# Reshaping a Nanobody Interface, One Candidate at a Time

The target is a bacterial GIY-YIG domain-containing protein, from a family best known for nucleases that cut DNA. Every structure and ranking described here is a computer prediction; nothing has been tested for binding in an assay.

The target chain reads: MKSFYAYIMASKRNGTLYVGSTSDLIKRVWEHKNKVIPGFSARYNVHILVYYEVHETYIEAARREKRFKNWCRQWKLNLIEELNPEWRDLYEEICS

The binder is a nanobody, a single antibody domain that usually makes most of its contacts through three loops, CDR1, CDR2 and CDR3. Its residues are numbered sequentially along the chain, not by an antibody scheme.

The starting design reads: QVQLVESGGGLVQAGGSLRLSCAASGSSVSSYDNGWYRQAPGKERELVAAIFRRGSTYYADSVKGRFTISRDNAKNTVYLQMNSLKPEDTAVYYCNFLRTYLRDGDERTESYWGKGTPVTVSS

Predicted complex (target, then binder):
């Protein structure tokens, strides 16, 4: 069974936010950290993983990504502060 | 300054094996997540394998069961053992070290790359 992810990257606590979805979260976060994803992600140095969700299908993850992109910044900040109040880089836990 | 030097690439027939090495200087391999990327002509670099600071590993689906990443702290070197090689594995292979750490209240990410070692798998 293959998992799909909707996720939020940040440049720092309360910094620039990036929303995405992927079928390979470890690879995608590594790509963000290495700035190999051109455009906004590299320009604003979004390099820490501050939130992610697991979904059973590509469509569910993509729909969630779209909802996050339609949220105002404060709603994304509220989600992060509730579930990851220390703004820990969750990359460490997905690599363990 | 962290410096990474890859070696062990070359020409090999399909079904064969190669062992790539990434010798590091300037810092310990165990202070970083260690990864191997590859880039075929006209393609983007892709992460092939990684060994993380805590010792867990990652492999891309295309190489699972055939490639093994490891590190030797005493030699300060990261290895990629590549078995059952296919023509599709032909690429330049790059060593990459990656770390995110906290400094002065801000998270910072360091990334270092080697120059690459070419691998050609003939049919």
């Amino acid at each position: 069974m293959k998992s799909f992810y909707a996720y939020i990257m940040a440049s720092k606590r309360n910094g620039t936010l990036y929303v995405g979805s992927t079928s390979d979260l470890i690879k995608r976060v590594w790509e963000h950290k290495n700035k190999v994803i051109p455009g906004f992600s590299a320009r604003y140095n979004v390099h820490i993983l501050v939130y992610y969700e697991v979904h059973e299908t590509y469509i569910e993850a993509a729909r969630r990504e779209k909802r996050f992109k339609n949220w105002c910044r404060q709603w994304k900040l509220n989600l992060i502060e509730e579930l990851n109040p220390e703004w820990r880089d969750l990359y460490e836990e997905i690599c363990s | 300054q962290v410096q990474l030097v890859e070696s062990g690439g070359g020409l090999v027939q399909a079904g064969g094996s190669l062992r790539l090495s990434c010798a590091a200087s300037g810092s310990s391999v165990s202070s970083y997540d260690n990864g191997w990327y590859r880039q075929a002509p006209g393609k983007e670099r892709e992460l092939v394998a990684a060994i993380f600071r805590r010792g867990s590993t990652y492999y891309a689906d295309s190489v699972k069961g055939r490639f093994t990443i490891s590190r030797d702290n005493a030699k300060n070197t990261v290895y990629l053992q590549m078995n059952s090689l296919k023509p599709e594995d032909t690429a330049v292979y790059y060593c990459n070290f990656l770390r995110t750490y906290l400094r002065d209240g801000d998270e910072r990410t360091e990334s270092y790359w080697g120059k690459g070692t070419p691998v050609t798998v003939s049919s």

In the starting model, the nanobody sits over a helix of the target that presents Trp30, Lys33 and Asn34. The target's Trp30 is the hub: the binder's Asp33 (CDR1), Tyr37 and Leu47 (framework), Ala50 and Phe52 (CDR2) and Leu98 (CDR3) all pack against it. To one side, CDR2 reaches a second helix, where the binder's Arg53 forms a salt bridge with the target's Glu92 and its Ser56 hydrogen-bonds to the backbone of Cys95. On the other side, CDR3 crosses toward a strand holding the target's His47 and Ile48. There the binder's Thr109 contacts His47, and its Glu107 packs on Ile48.

Each candidate below carries one or more substitutions and is compared with the current lead, the best design so far. A useful exercise is to guess the result from the substitutions before reading on.

## 1. L98I and E107Y

Both substitutions fall in CDR3. The candidate ranks better than the starting design and becomes the current lead. Binder residue 98 keeps its packing on the target's Trp30 and Lys33 as leucine gives way to isoleucine. The larger shift is at 107: Glu107 only packs on the target's Ile48, while Tyr107 also packs on Arg88 and Asp89 and hydrogen-bonds to the backbone of Asp89. The binder's Asp33 gains a hydrogen bond to the target's Tyr91 as well. A likely reason is that tyrosine offers an aromatic face and a polar hydroxyl together, though the two substitutions are not separated.

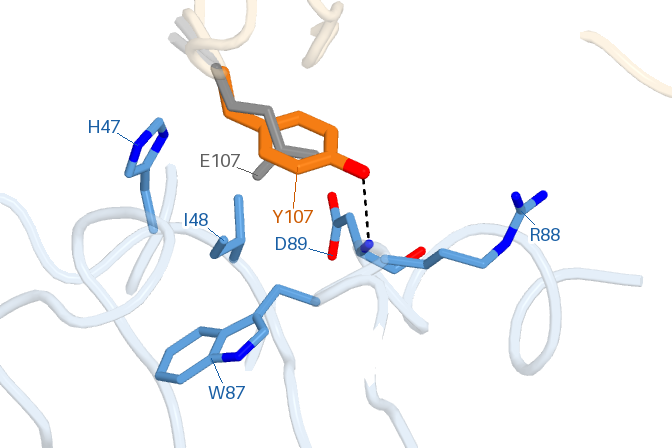
Close-up of E107Y, with the old side chain in gray, the new one in orange and the target's His47, Ile48, Trp87, Arg88 and Asp89 in blue. Throughout, dashed lines are the polar contacts of just the one model drawn; some don't hold up in repeat predictions, and the text doesn't count them.

## 2. R53G, S56G and Y107K

Two CDR2 side chains are removed and the new CDR3 tyrosine becomes lysine. By the score this candidate is inferior, so the lead is unchanged. Arg53 had a salt bridge with the target's Glu92, and Gly53 has no steady contact. Gly56 loses the serine's hydrogen bond to the backbone of Cys95 and only grazes that residue. Lys107 still packs on the target's Ile48 and hydrogen-bonds to the backbone of Trp87, while its own backbone bonds to His47, but the contacts with Arg88 and Asp89 are gone. Losing a charge pair probably hurts, yet the three changes cannot be told apart.

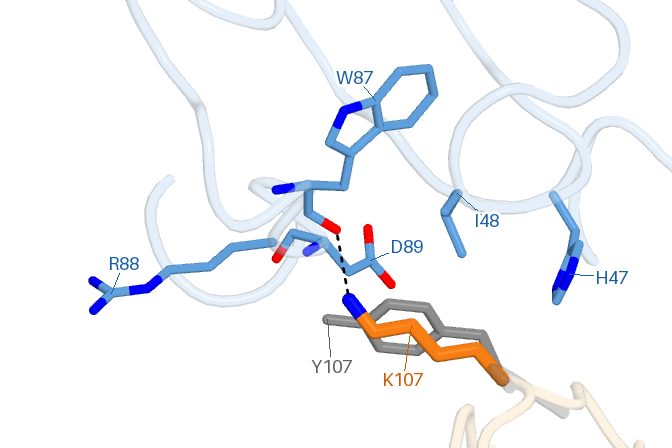
Close-up of Y107K, with the target's His47, Ile48, Trp87, Arg88 and Asp89.

## 3. N34I, Y107V and T109R

One substitution is in CDR1 and two are in CDR3. The candidate comes out far behind in the prediction, and the lead stands. In the lead, the binder's Asn34 has only slight contact with the target's Trp30, Tyr107 holds Ile48, Arg88 and Asp89, and Thr109 packs on Lys33 and His47 and hydrogen-bonds to His47. The model does not place any of the three new side chains reliably, so their contacts cannot be read. One plausible factor is charge, since Arg109 enters a region where the target already presents Lys33.

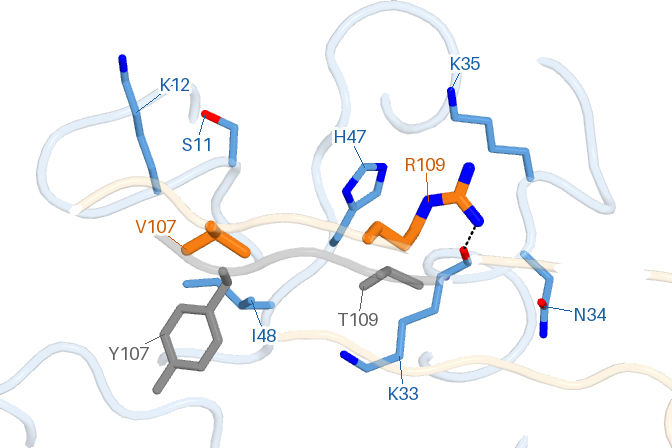
Close-up of Y107V and T109R, with the target's Ser11, Lys12, Lys33, Asn34, Lys35, His47 and Ile48.

## 4. D33W and S111W

A tryptophan goes into CDR1 and another into CDR3. The score puts this candidate level with the lead, which is kept. Asp33 packs on the target's Trp30 and Tyr91 and hydrogen-bonds to Tyr91; Trp33 gives up that bond but extends its packing to Lys33 and Glu92. At 111, serine's hydrogen bond to the target's Asn34 is exchanged for tryptophan's packing on Asn34 and Lys35. The binder's neighboring Trp113 moves its packing from Asn34 to Val36. Broader aromatic contact may roughly offset the lost polar contacts.

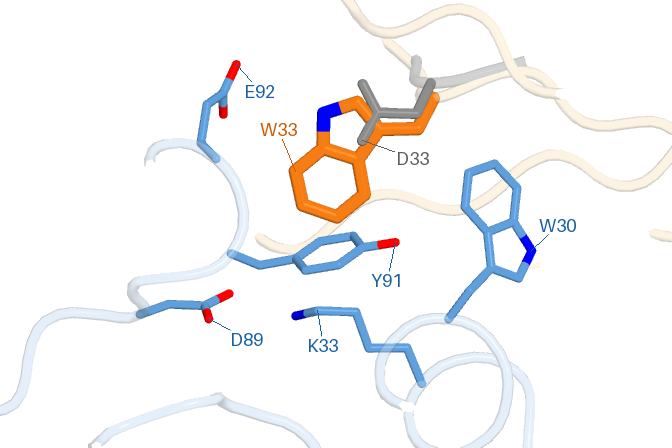
Close-up of D33W, with the target's Trp30, Lys33, Asp89, Tyr91 and Glu92.

## 5. N34G and F52Y

CDR1 loses a side chain, and a CDR2 phenylalanine gains a hydroxyl. The pair is computed to be unfavorable, so the lead does not move. Direct contacts hardly change: residue 34 still only brushes the target's Trp30, and residue 52 still packs on Ile26, Trp30 and Cys95. The losses are nearby, where the binder's Asp33 drops its hydrogen bond to the target's Tyr91 and Tyr58 stops packing on Ile26. Phe52 lies against largely nonpolar neighbors, so an added hydroxyl may gain little there, but the glycine could equally be to blame.

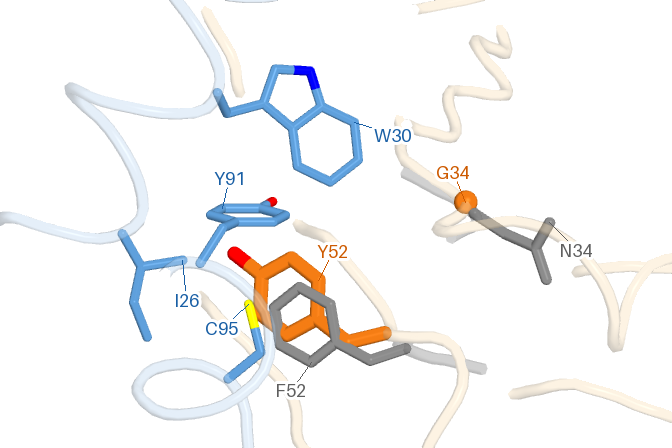
Close-up of F52Y and N34G, with the target's Ile26, Trp30, Tyr91 and Cys95.

## 6. Y107M and T109R

Both substitutions are in CDR3, near the target's strand. The result is much worse than the lead, which remains in place. Met107 has only a slight touch on the target's His47, whereas Tyr107 packs on Ile48, Arg88 and Asp89 and bonds to the backbone of Asp89. Arg109 does make contacts, packing on Lys33, Lys35 and His47 and hydrogen-bonding to the backbone of Lys33. It also brings its positive charge close to the target's Lys35. That repulsion, along with the lost tyrosine contacts, probably contributes.

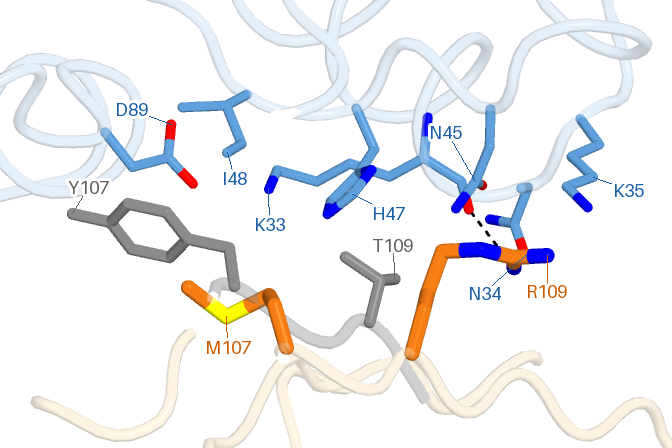
Close-up of T109R and Y107M, with the target's Lys33, Asn34, Lys35, Asn45, His47, Ile48 and Asp89.

## 7. S111Y

This single CDR3 substitution is predicted to be harmless, ranking about the same as the lead, which is retained. Ser111 hydrogen-bonds to the target's Asn34. Tyr111 loses that bond and instead packs on Asn34 and Lys35. Nearby, the binder's Ile98 gains packing on the target's Tyr91, and Trp113 gains packing on Val36. An aromatic ring can lie well against the greasy part of a lysine side chain, which may pay for the lost hydrogen bond without adding more.

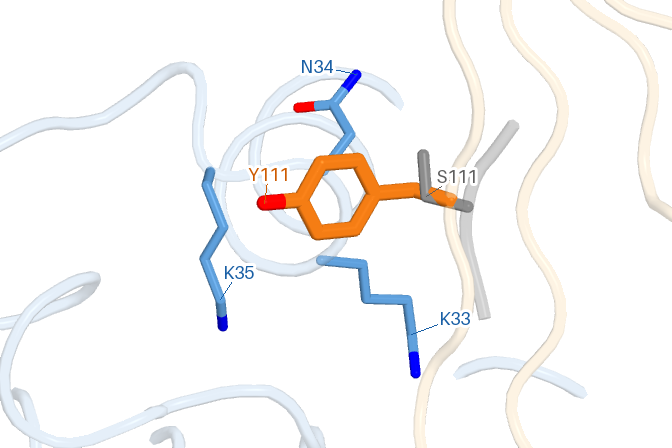
Close-up of S111Y, with the target's Lys33, Asn34 and Lys35.

## 8. S56Q

Here one CDR2 serine becomes a longer polar residue. The substitution is predicted to be harmful, and the lead carries on. Ser56 hydrogen-bonds to the backbone of the target's Cys95; Gln56 packs on Ser96 instead. The hydrogen bond between the binder's Asp33 and the target's Tyr91 also disappears. The bulkier glutamine seems to cost more than its new contact returns.

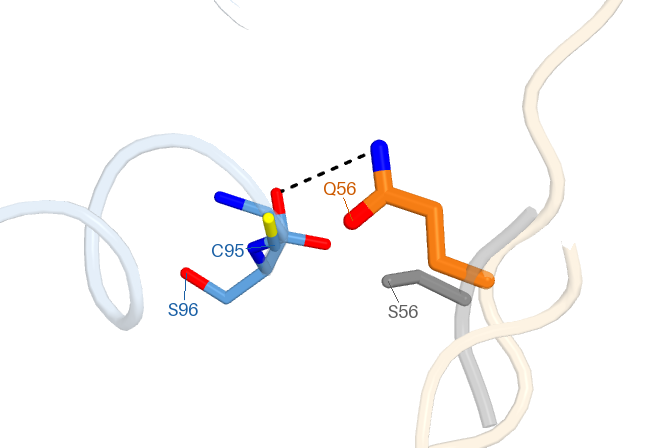
Close-up of S56Q, with the target's Cys95 and Ser96.

## 9. N34H, Y107F and S111K

The three substitutions span CDR1 and both halves of CDR3. Together they rank far worse, leaving the lead as it was. His34, like Asn34, only skims the target's Trp30. Phe107 keeps the packing on Ile48 but loses Arg88, Asp89 and the backbone hydrogen bond. Lys111 packs on the target's Asn34 with its charge close to that of Lys35. The binder's Asp33 and Tyr37 also lose hydrogen bonds, to the target's Tyr91 and Asn34 respectively. Phenylalanine lacks tyrosine's hydroxyl and Lys111 faces a like charge, so either could contribute.

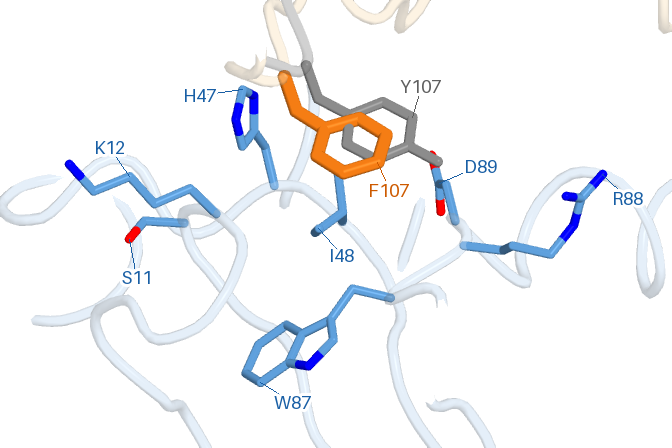
Close-up of Y107F, with the target's Ser11, Lys12, His47, Ile48, Trp87, Arg88 and Asp89.

## 10. N96S

This substitution trims a residue at the start of CDR3. It ranks better and, with serine at 96, becomes the new lead. Asn96 hydrogen-bonds to both Trp30 and Asn34 of the target, while Ser96 keeps only the bond to Asn34. Around it, the binder's Ser111 trades its hydrogen bond to Asn34 for packing on the same residue, and Trp113 gains packing on Val36. The listed contacts do not clearly explain the gain; a smaller side chain may simply fit more easily.

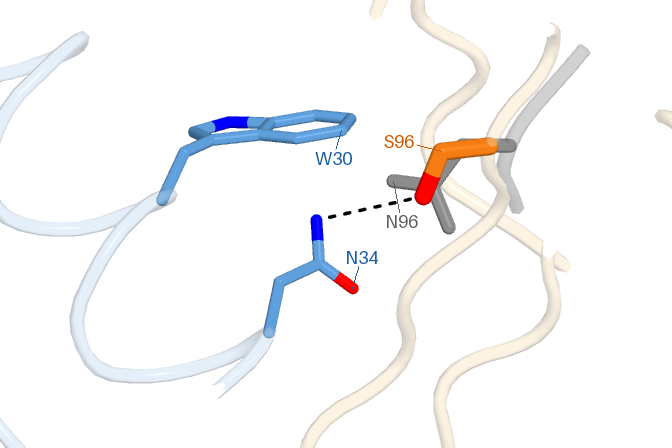
Close-up of N96S, with the target's Trp30 and Asn34.

## 11. I98L and T109A

Position 98 returns to leucine, and a CDR3 threonine loses its hydroxyl. This candidate falls far behind in the prediction, and the lead holds. Leu98 packs on the target's Trp30 and Lys33 just as Ile98 does. Ala109 still packs on His47 but loses both the hydrogen bond to it and the packing on Lys33. The binder's Ser111 swaps its packing on Asn34 for a hydrogen bond. Losing threonine's polar group is a reasonable suspect, although the leucine cannot be excluded.

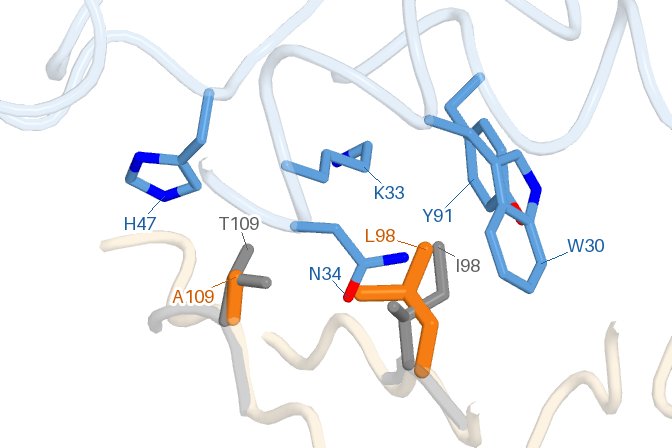
Close-up of I98L and T109A, with the target's Trp30, Lys33, Asn34, His47 and Tyr91.

## 12. D33N

A CDR1 aspartate becomes its uncharged counterpart. Tested alone, the substitution is computed to be unfavorable, so Asp33 stays in the lead. Asp33 packs on the target's Trp30 and Tyr91 and hydrogen-bonds to Tyr91. Asn33 keeps only the Trp30 packing and bonds to Glu92 instead, while the binder's Ser56 gains packing on Ser96. The new hydrogen bond apparently does not make up for the lost contacts with Tyr91.

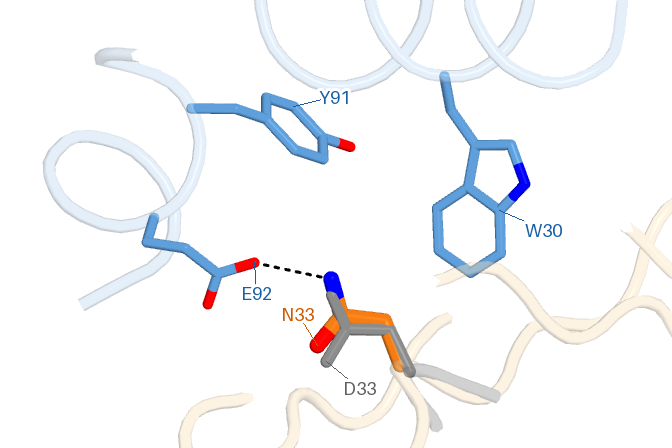
Close-up of D33N, with the target's Trp30, Tyr91 and Glu92.

## 13. N34D and Y58Q

CDR1 takes on a negative charge, and CDR2 gives up an aromatic ring. The pair ranks far worse than the lead, which is untouched. Asp34 still has only marginal contact with the target's Trp30. Gln58 keeps the hydrogen bond to Asp24 and the packing on Ile26 but no longer packs on Asp24. Elsewhere, the binder's Asp33 loses its contacts with Tyr91, and Glu46 loses its salt bridge with Lys27, while Tyr37 gains a hydrogen bond to Trp30. The smaller, nonaromatic side chain at 58 may weaken this edge, but the new charge at 34 is just as open to suspicion.

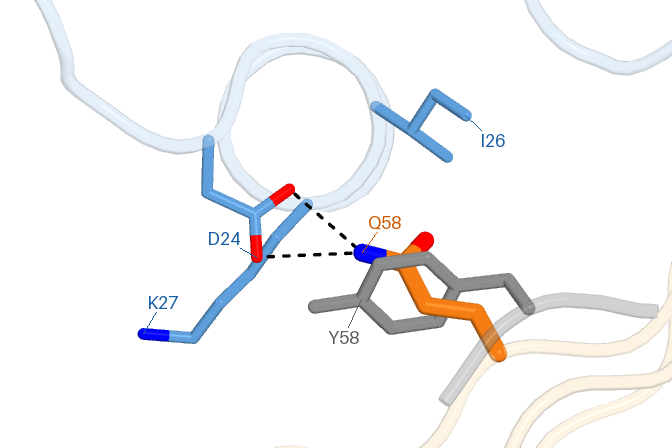
Close-up of Y58Q, with the target's Asp24, Ile26 and Lys27.

## 14. S28T and S111Y

A CDR1 serine gains a methyl group, and tyrosine appears at 111, now alongside Ser96. No real difference from the lead is predicted, and the lead is kept. Residue 28 has no steady contact with the target before or after. Tyr111 adds packing on the target's Lys35 to that on Asn34. The binder's Arg45 gains packing on Val36, and Trp113 gains a hydrogen bond to the backbone of Asn34. These extra contacts do not show up in the ranking, and nothing in the model says why.

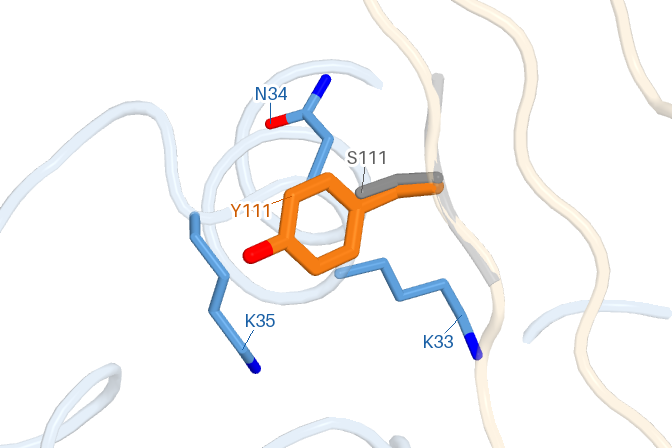
Close-up of S111Y, with the target's Lys33, Asn34 and Lys35.

## 15. S56G, R108E and S111Y

One substitution lies in CDR2 and two in CDR3, including a reversal of charge. The candidate is superior by the score, and all three substitutions pass into the new lead. Gly56 gives up the hydrogen bond to the backbone of the target's Cys95. Residue 108 has only faint contact with His47 as arginine or glutamate, and Tyr111 packs on Asn34 and Lys35. The binder's Arg54 gains a salt bridge with the target's Glu92, Arg45 packs on Val36, and Trp113 bonds to the backbone of Asn34, while Phe52 loses its packing on Trp30. Replacing a positive charge near a lysine-rich surface may help, but the three contributions are not separated.

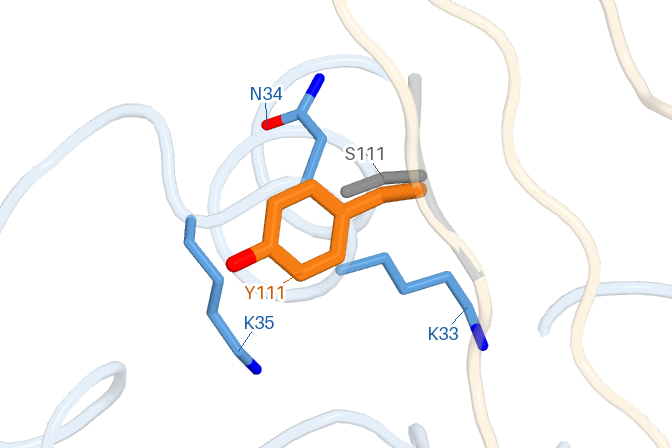
Close-up of S111Y, with the target's Lys33, Asn34 and Lys35.

## 16. I98L and T100N

Both substitutions are in CDR3, above the target's first helix. The outcome is far worse, so the lead stays put. Leu98 keeps Trp30 and Lys33 but loses Ile98's packing on Asn34. Asn100 hydrogen-bonds to the target's Asp89 rather than to Lys33, as Thr100 does. The binder's Trp113 also loses its bond to the backbone of Asn34. Asparagine is larger and more polar than threonine and may suit this spot less well, but the contacts alone hardly account for so large a drop.

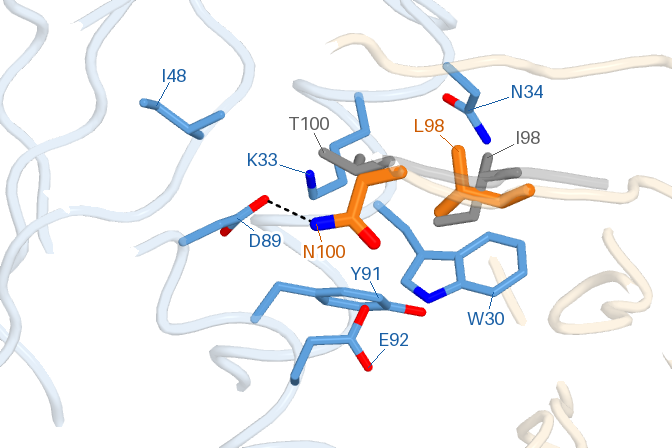
Close-up of I98L and T100N, with the target's Trp30, Lys33, Asn34, Ile48, Asp89, Tyr91 and Glu92.

## 17. S96N, I98L and Y111S

Three CDR3 positions go back to their starting residues. The combination ranks worse, and the lead is not replaced. Asn96 keeps a hydrogen bond to the target's Asn34, and Leu98 loses only its packing on that residue. Ser111 bonds to Asn34 but gives up Tyr111's packing on Lys35. The binder's Arg54 loses its salt bridge with Glu92, Arg45 its packing on Val36, and Trp113 its bond to the backbone of Asn34, though Phe52 regains Trp30. Less aromatic contact at 111 may be part of the cause.

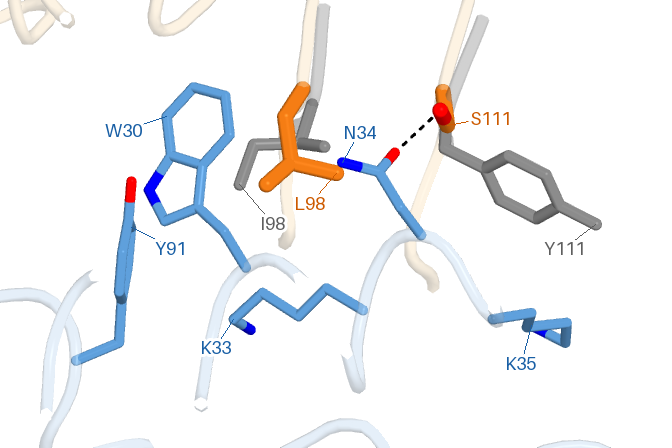
Close-up of I98L and Y111S, with the target's Trp30, Lys33, Asn34, Lys35 and Tyr91.

## The best design

The best design overall is the lead set by candidate 15. It differs from the start by S56G, N96S, L98I, E107Y, R108E and S111Y, and it is predicted to rank far better.

The final design reads: QVQLVESGGGLVQAGGSLRLSCAASGSSVSSYDNGWYRQAPGKERELVAAIFRRGGTYYADSVKGRFTISRDNAKNTVYLQMNSLKPEDTAVYYCSFIRTYLRDGDYETEYYWGKGTPVTVSS

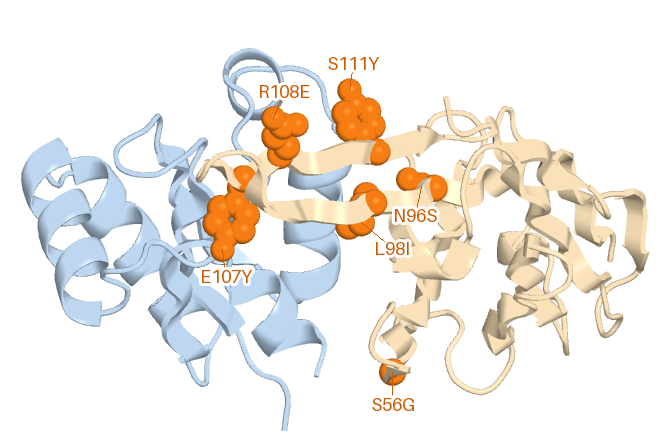
The whole final complex, with the target in pale blue, the binder in pale orange and the side chains that differ from the start shown as orange spheres.

## What this target wants from a binder

The predictions favor a binder that surrounds the target's Trp30 with mostly nonpolar side chains, here Leu47, Ala50 and Ile98, with Tyr37 alongside. Isoleucine at 98 is the better-supported choice, since every candidate that returned to leucine ranked lower, but always with other changes. Asp33 should keep its contacts with the target's Tyr91: asparagine alone is worse, while tryptophan, tried with a second substitution, is about even.

Near the target's Ile48, Arg88 and Asp89, tyrosine at 107 is favored. Lysine, valine, methionine and phenylalanine all appeared in losing combinations, which suggests that both ring and hydroxyl matter without proving it. Next to it, a small polar threonine at 109 suits His47 and Lys33. Arginine and alanine there both came with large drops, again in company.

The target's Lys33 and Lys35 make added positive charge a risk in CDR3. An aromatic residue at 111 is tolerated and may help in the right setting, whereas lysine there belonged to a much poorer candidate. At 96, small serine beats asparagine in a direct comparison. At 56, glutamine alone is worse, and glycine is acceptable in the best design, so serine's hydrogen bond looks dispensable.

On the second helix, the target's Glu92 favors positive partners such as Arg53 and Arg54. At the edge, Tyr58 is worth keeping beside Asp24 and Ile26. Asn34 is also best left alone for now: none of its replacements ranked better, though none was tried by itself.